# Reading a Helical Binder Against an Orc1/Cdc6 Protein

## The starting design and how it sits

Our target is an Orc1/cdc6 family replication initiation protein from Natronoarchaeaceae, and the sequence shown may be only one of its domains. Proteins of this family help start DNA replication in archaea.

Target sequence: MSDVTERLTLLALVCLADQGETPAHAEKVSATCRTQLVDASVDPTDKAVVRRLKRLADTEYVDQTRIDDQSPVGKGNPAYRLAVDVETALEPFVTERQIAKVVESIESDGS

The binder is a minibinder of 69 residues, built mainly from two helices joined by a loop.

Starting design: LEELKEALRMVENHLRFLQKMEKDAERALREGAKFPGVTRIQLRVVRRNIARHKRVIAKLKRKIAEAEQ

Modelled complex:
Amino acid sequence: MSDVTERLTLLALVCLADQGETPAHAEKVSATCRTQLVDASVDPTDKAVVRRLKRLADTEYVDQTRIDDQSPVGKGNPAYRLAVDVETALEPFVTERQIAKVVESIESDGS
Amino acid sequence: LEELKEALRMVENHLRFLQKMEKDAERALREGAKFPGVTRIQLRVVRRNIARHKRVIAKLKRKIAEAEQ
């Protein structure tokens, strides 16, 4: 279990995307984690969620964009959305990476 | 050969985990999941992976049998 907060953050984006509420600012993603997904053993800070969103935006799963760029002062906060469909984003929650690699290796072995 | 047997153990163990996830998701939908849309998608992904793992297990067993002959 390498990073529970990162997995929770991605799941929050999946839920928001399913509800039609992305792109979403980090505050909304954090609120979703806190109010709808976290149990007592995992309660990430807003700062931790922001850090994970930035990491996820470097992956194939999440895109960062800017909302509110139409503001007169030009100050927009980063917003986040899935870069893949919900089904694809859910794959990592179903099968761990090492097992997925083993499965792919066996499937591709025609010999 | 030991690599194939270890892969088989890993995939078989994960299949059991997937089957538990399937049952838990089905129960959640019966009992009013908070996110029924996402849960239905997750169940579809889980079921696809169950079928995939079963096929891989069969292939691994065949490869192990061939290597032991």
């Amino acid at each position: 279990m390498s990073d529970v907060t990162e997995r929770l953050t991605l799941l929050a984006l999946v839920c928001l995307a399913d509800q039609g509420e992305t792109p979403a600012h980090a505050e909304k993603v954090s609120a979703t984690c806190r109010t709808q997904l976290v149990d007592a053993s995992v309660d990430p800070t807003d700062k931790a969620v922001v850090r994970r969103l930035k990491r996820l935006a470097d992956t194939e799963y999440v895109d960062q964009t800017r909302i509110d760029d139409q503001s007169p002062v030009g100050k927009g906060n980063p917003a986040y959305r899935l870069a893949v469909d919900v089904e694809t984003a859910l794959e990592p929650f179903v099968t761990e990476r090492q097992i997925a690699k083993v499965v792919e290796s066996i499937e591709s072995d025609g010999s | 050969l030991e690599e194939l047997k270890e892969a088989l153990r890993m995939v078989e163990n994960h299949l059991r985990f997937l089957q538990k996830m399937e049952k838990d998701a089905e129960r959640a939908l019966r009992e009013g999941a908070k996110f029924p849309g996402v849960t239905r998608i997750q169940l579809r992904v889980v079921r696809r992976n169950i079928a995939r793992h079963k096929r891989v297990i069969a292939k691994l067993k065949r490869k192990i049998a061939e290597a032991e002959q």

Nothing here is measured: the structures are computed models, and each effect comes from comparing how a structure predictor rates the interfaces.

How does the starting design sit? Its first helix lays Met10, His14, Leu18 and Met21 along the target's Val94, Thr95, Gln98 and Ile99. In the loop, Phe35 meets the target's Cys15, Gln36 and Leu37. The second helix does most of the work. Near its beginning, Val38 touches Val14, Cys15 and Asp18 of the target, and Ile41 touches Val86, Glu87 and Leu90. Further along, Arg44, Arg48 and Arg52 form salt bridges with the target's acidic Glu87, Glu91 and Glu107. Towards its end, Val56 and Leu60 meet Ile106, while Lys63 pairs with Asp109.

This design is the first current lead. Each mutant is compared with the lead of its moment, and a replacement is kept only if the lead changes.

## Leu18Asp

What happens when Leu18, a nonpolar residue in the binder's first helix, becomes a short, negatively charged aspartate?

Prediction: binding is unchanged, and the current lead stays. Leu18 rests against the target's Val94, and Asp18 hardly reaches it. Binder Val45 also loses Glu91 and Val94, and Arg48 loses its salt bridge with Glu91, while Met10 gains Ile99. These losses would suggest a cost, so the contacts don't explain the result.

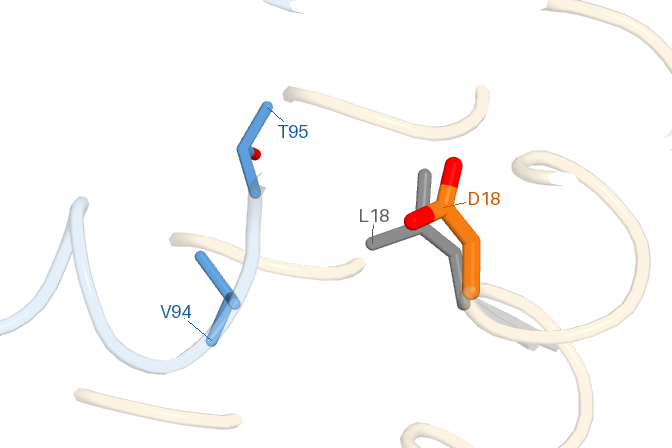
Close-up of Leu18Asp with the target's Val94 and Thr95; the old side chain is gray, the new one orange and the target's residues blue. Only one of the repeated predictions is pictured each time, with dashes for its possible hydrogen bonds; a bond that most other predictions lack is treated as absent in the text.

## Gly37His

Gly37 has no side chain and sits at the start of the second helix. What does a histidine add there?

Prediction: the replacement is harmless, no more, and the lead is kept. Gly37 makes only slight contact with the target's Asp18, whereas His37 lies against it and forms a hydrogen bond. Met10 also gains Ile99. Perhaps the new polar contact merely offsets the cost of burying polar groups.

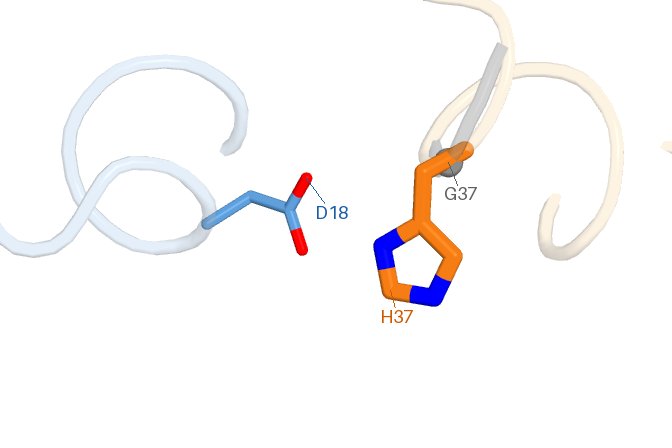
Close-up of Gly37His with the target's Asp18.

## Phe35His

Can the loop's Phe35 give way to histidine, a smaller and more polar aromatic ring?

Prediction: affinity is about the same, so the lead does not move. Phe35 touches the target's Cys15, Gln36 and Leu37; His35 keeps Gln36 and Leu37 but loses Cys15. The contacts that survive may be enough, since histidine is still a flat ring.

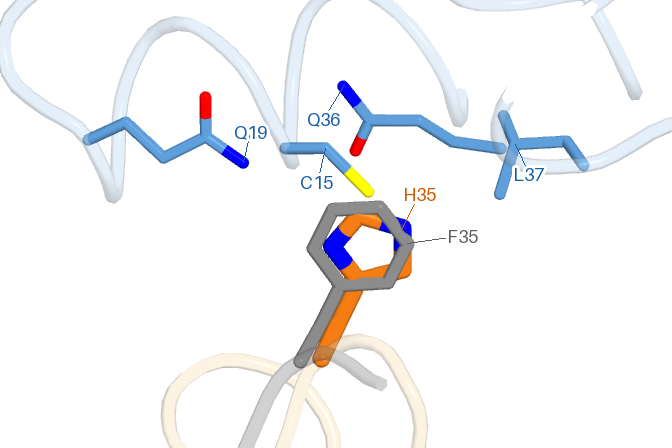
Close-up of Phe35His with the target's Cys15, Gln19, Gln36 and Leu37.

## Leu18Arg

Back to position 18 in the first helix. What if leucine becomes arginine, long and positively charged?

Prediction: this replacement greatly destabilizes the complex, and it is dropped. Leu18 sits on the target's Val94, but the model cannot place Arg18 reliably, so no new contact can be read. Arginine is much larger than leucine, and its size may be the trouble.

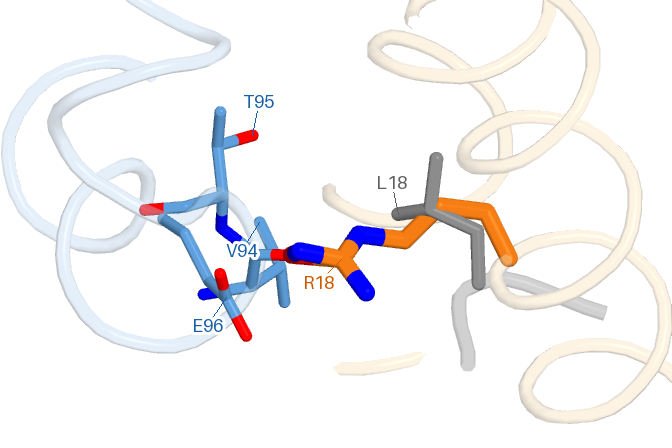
Close-up of Leu18Arg with the target's Val94, Thr95 and Glu96.

## Gln42Leu

Gln42 lies in the second helix. Does it help to trade its polar side chain for a nonpolar leucine of similar size?

Prediction: the replacement is helpful, and this mutant becomes the current lead. Gln42 has only a light contact with the target's Leu90; Leu42 touches both Leu90 and Val94, still lightly. A nonpolar side chain probably suits these two nonpolar neighbours better.

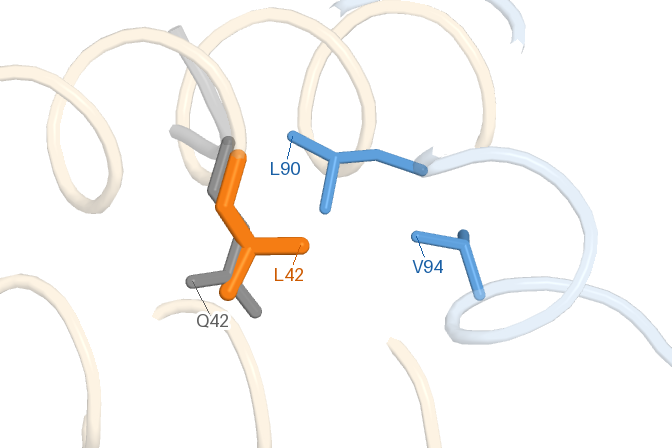
Close-up of Gln42Leu with the target's Leu90 and Val94.

## Lys63Ile

With Leu42 in place, we turn to Lys63, near the end of the second helix. What if its positive charge is replaced by nonpolar isoleucine?

Prediction: binding is unchanged, and Lys63 stays in the lead. Lys63 forms a salt bridge with the target's Asp109, while Ile63 only grazes that residue. The lost charge pair seems to carry little weight, perhaps because water already weakens it.

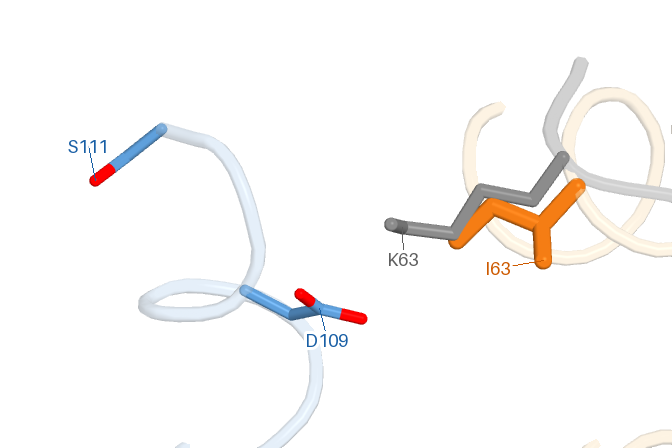
Close-up of Lys63Ile with the target's Asp109 and Ser111.

## Asn49Leu

Asn49 sits midway along the second helix. Would a nonpolar leucine do better?

Prediction: it is expected to diminish binding severely, so the lead keeps Asn49. Both side chains lie against the target's Val94, though binder Val45 loses its own contact there. Leucine cannot form hydrogen bonds with its side chain, which may matter with the target's acidic Glu91 close by.

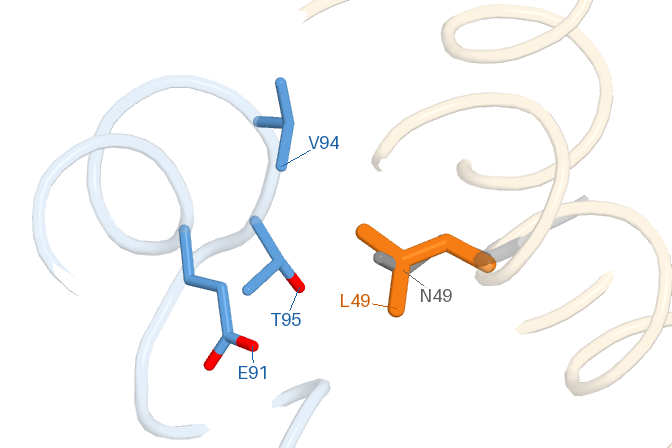
Close-up of Asn49Leu with the target's Glu91, Val94 and Thr95.

## Val56Ile

What does one extra carbon do at Val56, in the later part of the second helix?

Prediction: the replacement is harmless, and the lead is unaltered. Valine and isoleucine both touch the target's Val103, Ile106 and Glu107. The two side chains are alike in shape and polarity, which fits the flat result.

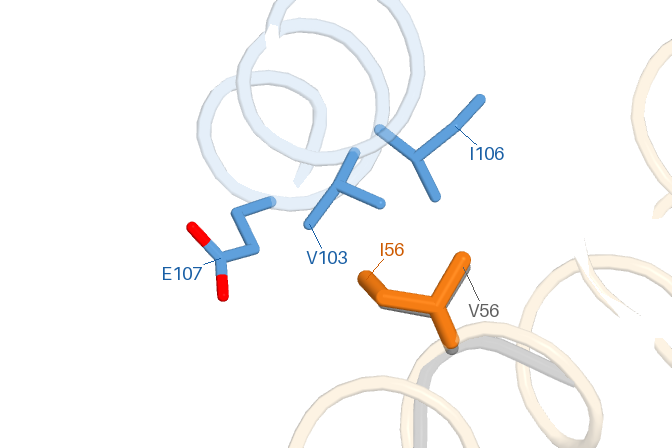
Close-up of Val56Ile with the target's Val103, Ile106 and Glu107.

## Val45Tyr

Now a bigger step in the second helix: can small Val45 become a large, aromatic tyrosine?

Prediction: affinity is far lower, and the mutant is set aside. Val45 touches the target's Glu87, Glu91 and Val94; Tyr45 keeps the last two but loses Glu87. Elsewhere, Lys34 gains Gln36 and Val56 loses Glu107. Tyrosine is probably too bulky for this spot.

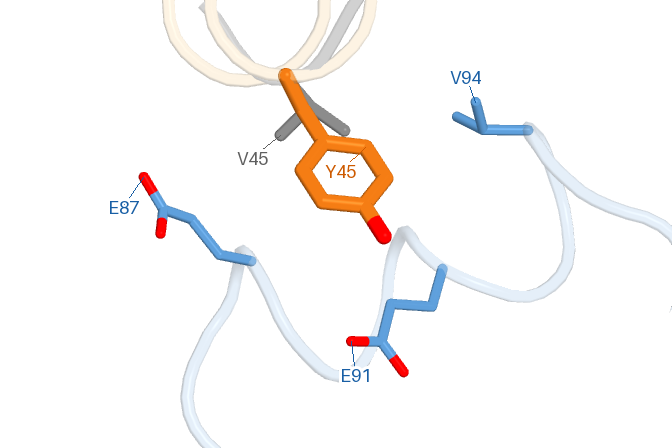
Close-up of Val45Tyr with the target's Glu87, Glu91 and Val94.

## Phe17Leu

Phe17, in the first helix, is an aromatic residue at the edge of the contact. Does leucine serve as well?

Prediction: binding is reduced, so Phe17 remains. Phe17 has a slight contact with the target's Val94, and Leu17 has no lasting one. Lys63 gains a hydrogen bond to Ser111, but that does not rescue the mutant. Losing the larger aromatic ring may be what costs.

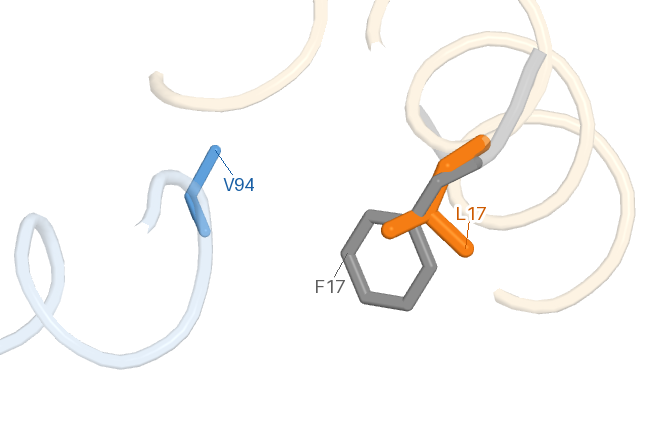
Close-up of Phe17Leu with the target's Val94.

## Leu18Tyr

Position 18 returns. Does a large aromatic side chain, uncharged this time, replace leucine?

Prediction: the complex is strongly destabilized, and the lead keeps Leu18. The contact between Leu18 and the target's Val94 gives way to a Tyr18 that the model cannot place with confidence. Since tyrosine carries no charge, bulk is the likelier problem, as it may be for arginine.

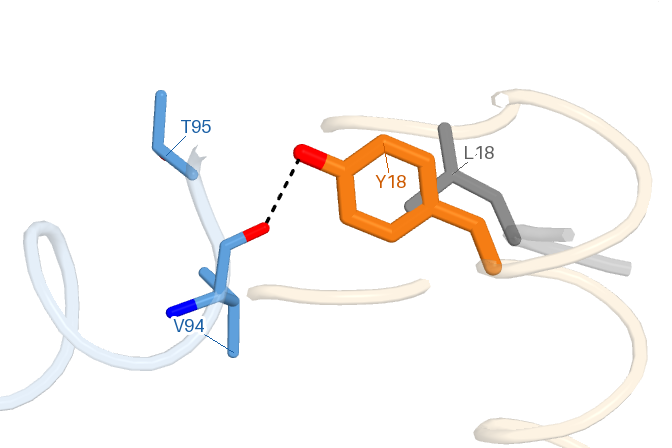
Close-up of Leu18Tyr with the target's Val94 and Thr95.

## Met10Phe

Met10 is a flexible nonpolar residue early in the first helix. What if a rigid phenylalanine takes its place?

Prediction: affinity is unchanged, and the lead stands. Met10 lies on the target's Gln98, a contact Phe10 does not hold. Val56 also loses Val103, while Lys63 gains a hydrogen bond to Ser111. Gains and losses may cancel, though the contacts alone cannot settle it.

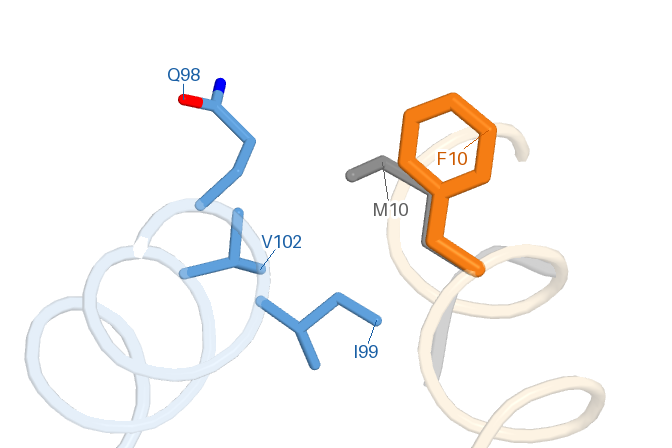
Close-up of Met10Phe with the target's Gln98, Ile99 and Val102.

## Leu60Phe

Leu60 sits late in the second helix. Does a larger, aromatic phenylalanine make better use of the space?

Prediction: the replacement is harmful, and it is not kept. Leu60 touches the target's Ile106; Phe60 touches Ile106 and Val102 as well, and Lys63 also gains Ile106. More contact comes with a worse result, so the ring may simply be too large to fit comfortably.

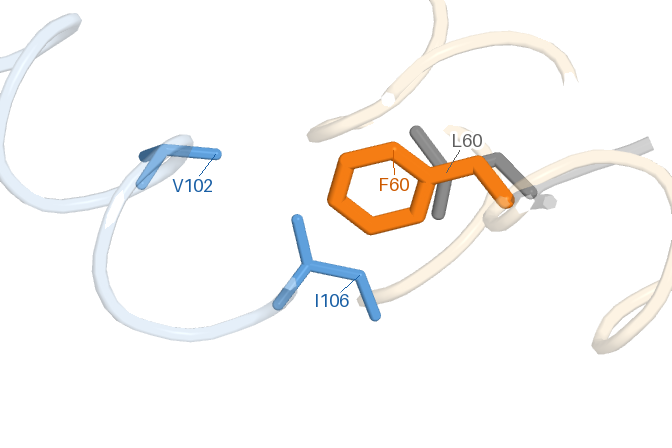
Close-up of Leu60Phe with the target's Val102 and Ile106.

## Phe17Ile

Leucine has been tried at position 17. Does isoleucine, nonpolar but branched, behave differently?

Prediction: it does not; binding is again reduced, and Phe17 stays. The slight contact between Phe17 and the target's Val94 disappears with Ile17. As with leucine, the missing aromatic ring is a plausible reason.

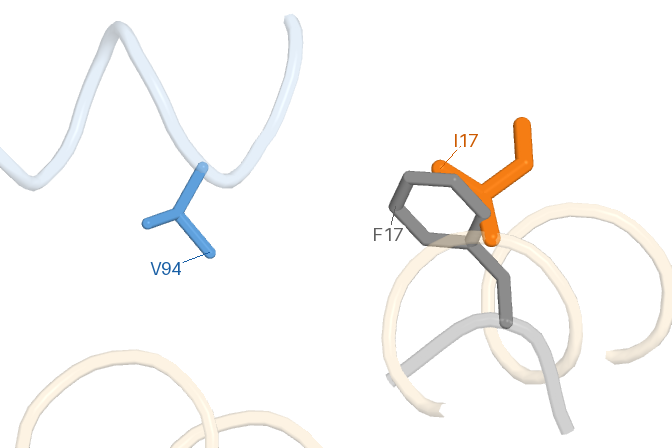
Close-up of Phe17Ile with the target's Val94.

## Asn49His

Position 49 has been tried with a nonpolar side chain. What about histidine, which is polar and aromatic?

Prediction: the replacement boosts binding, and the mutant is the new current lead, carrying Leu42 and His49. Asn49 rests on the target's Val94; His49 touches Val94, Glu91 and Thr95, and hydrogen-bonds to Glu91. Nearby, Phe35 gains Gln19 and Val38 gains Leu90, while His14 loses Thr95 and Val46 loses Val94. A polar ring probably suits this mixed surface.

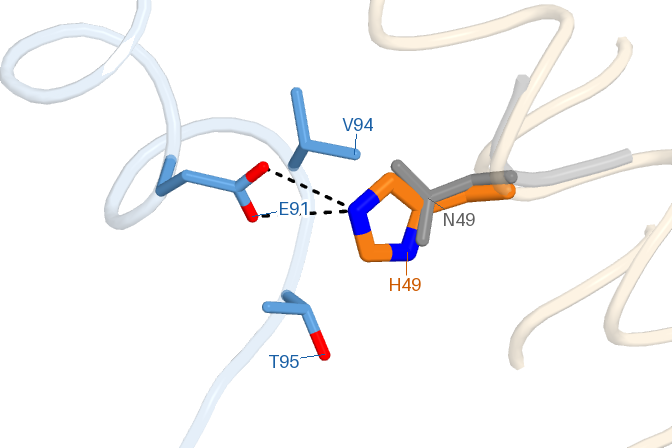
Close-up of Asn49His with the target's Glu91, Val94 and Thr95.

## Arg52Gly

Arg52 is a charged residue in the second helix. How much is lost if glycine removes the whole side chain?

Prediction: nothing noticeable; the replacement is harmless, and the lead keeps Arg52. Its salt bridge with the target's Glu107 is gone, and Lys59 loses a hydrogen bond to the backbone of Ile106. But Arg55 now forms a salt bridge with Glu107, and His14 gains Thr95. One positive charge may be standing in for another.

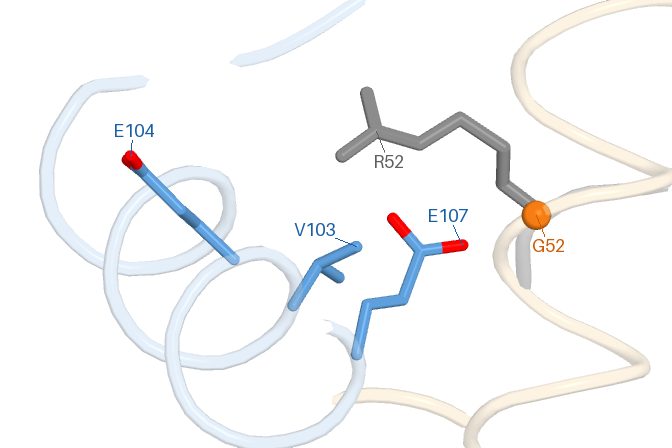
Close-up of Arg52Gly with the target's Val103, Glu104 and Glu107.

## Leu18Lys

Once more to position 18, now beside His49. Can lysine, long and positively charged, take over from leucine?

Prediction: it is expected to weaken binding greatly, and the lead is unmoved. Lys18 still touches the target's Val94, as Leu18 does. Met21 and Val46 gain Val94, and His49 trades its packing against Thr95 for a hydrogen bond, but Phe35 loses Gln19 and Val56 loses Val103. Lysine's length and charge may both disfavor it here.

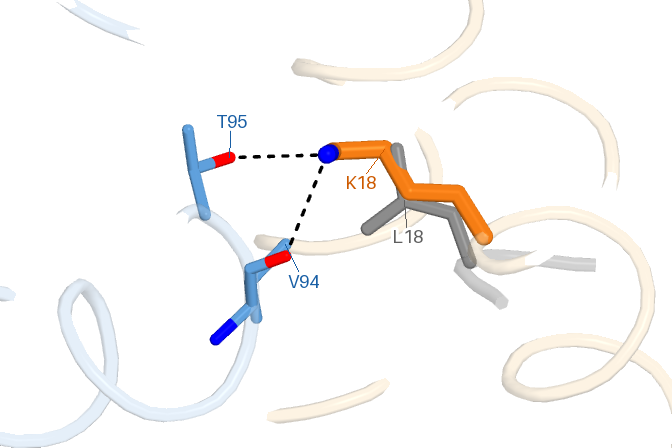
Close-up of Leu18Lys with the target's Val94 and Thr95.

## Phe17Tyr

If an aromatic ring matters at position 17, is tyrosine, a ring with a hydroxyl group, good enough?

Prediction: it is not; affinity is lower, and Phe17 is retained. Phe17 lightly meets the target's Phe93 and Val94, whereas Tyr17 hydrogen-bonds to the backbone of Phe93. Met10 gains Val102, and Arg52 gains packing against Val103 and Glu107. The polar hydroxyl may be unwelcome, although the contacts themselves look better.

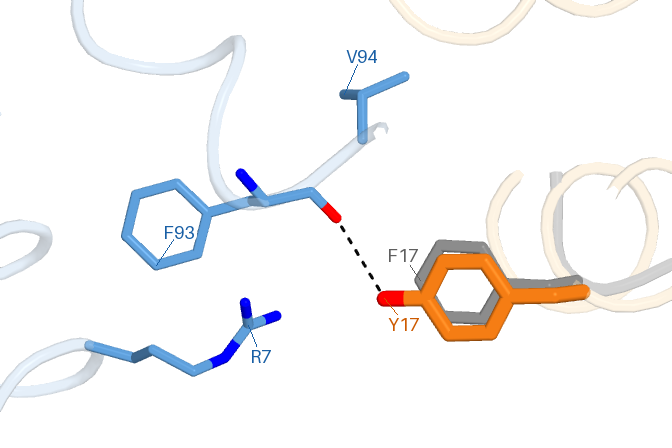
Close-up of Phe17Tyr with the target's Arg7, Phe93 and Val94.

## Val56Ile, beside Leu42 and His49

The lead has changed since isoleucine was first tried at position 56. Does the new setting alter the answer?

Prediction: binding is still unchanged, and Val56 stays. Both side chains touch the target's Val103, Ile106 and Glu107. Met10 gains Val102 and Arg52 packs against Val103 and Glu107, while His53 loses Val103. The similarity of the two residues again fits the result.

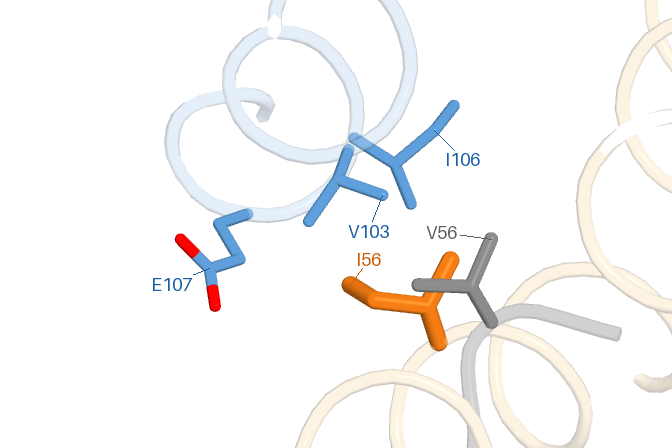
Close-up of Val56Ile with the target's Val103, Ile106 and Glu107.

## The final design

The overall best is the starting design with Gln42Leu + Asn49His. Its predicted affinity is far higher than the start's, and its modelled interface is confident. Each replacement is predicted to help when it is added, with Asn49His tested only beside Leu42.

Final design: LEELKEALRMVENHLRFLQKMEKDAERALREGAKFPGVTRILLRVVRRHIARHKRVIAKLKRKIAEAEQ

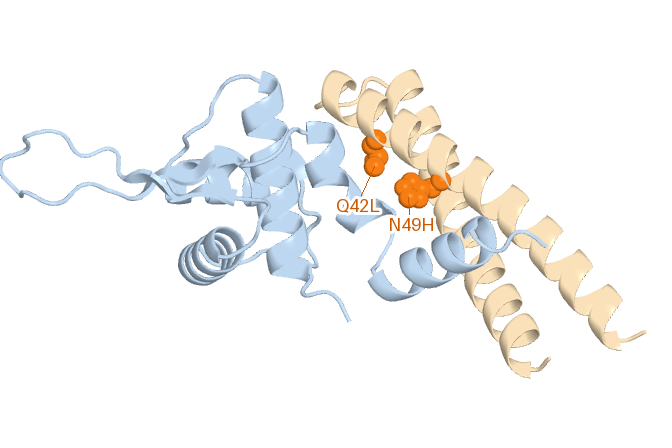
The whole final complex, with the target pale blue, the binder pale orange and the side chains that differ from the start shown as orange spheres.

## What this target wants from a binder

What should we take away? The predictions favor a second helix that carries most of the interface, with the first helix and the loop in support.

Around the target's Leu90 and Val94, they favor a nonpolar side chain at position 42, where leucine beats glutamine. At position 49, beside Glu91, Val94 and Thr95, they favor a polar one: histidine does better than asparagine, and leucine does far worse.

Other positions seem to be limited by size. At 45, valine is much preferred to tyrosine, and at 60, leucine is preferred to phenylalanine. At 18, leucine and short aspartate score alike, while arginine, lysine and tyrosine are all strongly disfavored; long or bulky side chains are best avoided there. Position 17 wants phenylalanine itself, since leucine, isoleucine and tyrosine all do worse, even though its contact is slight.

Some positions are forgiving. Valine and isoleucine are interchangeable at 56, and the single changes tried at 10, 35 and 37 make no clear difference. The target's acidic patch invites positive charge, yet losing Lys63 or Arg52 alone is predicted to cost nothing noticeable. Arg44 and Arg48 also form salt bridges there, but they are never replaced, so their importance remains open.

The broad lesson is that more contacts do not guarantee a better prediction. The size and polarity of a side chain must suit its exact place, and only an experiment can show whether the design binds.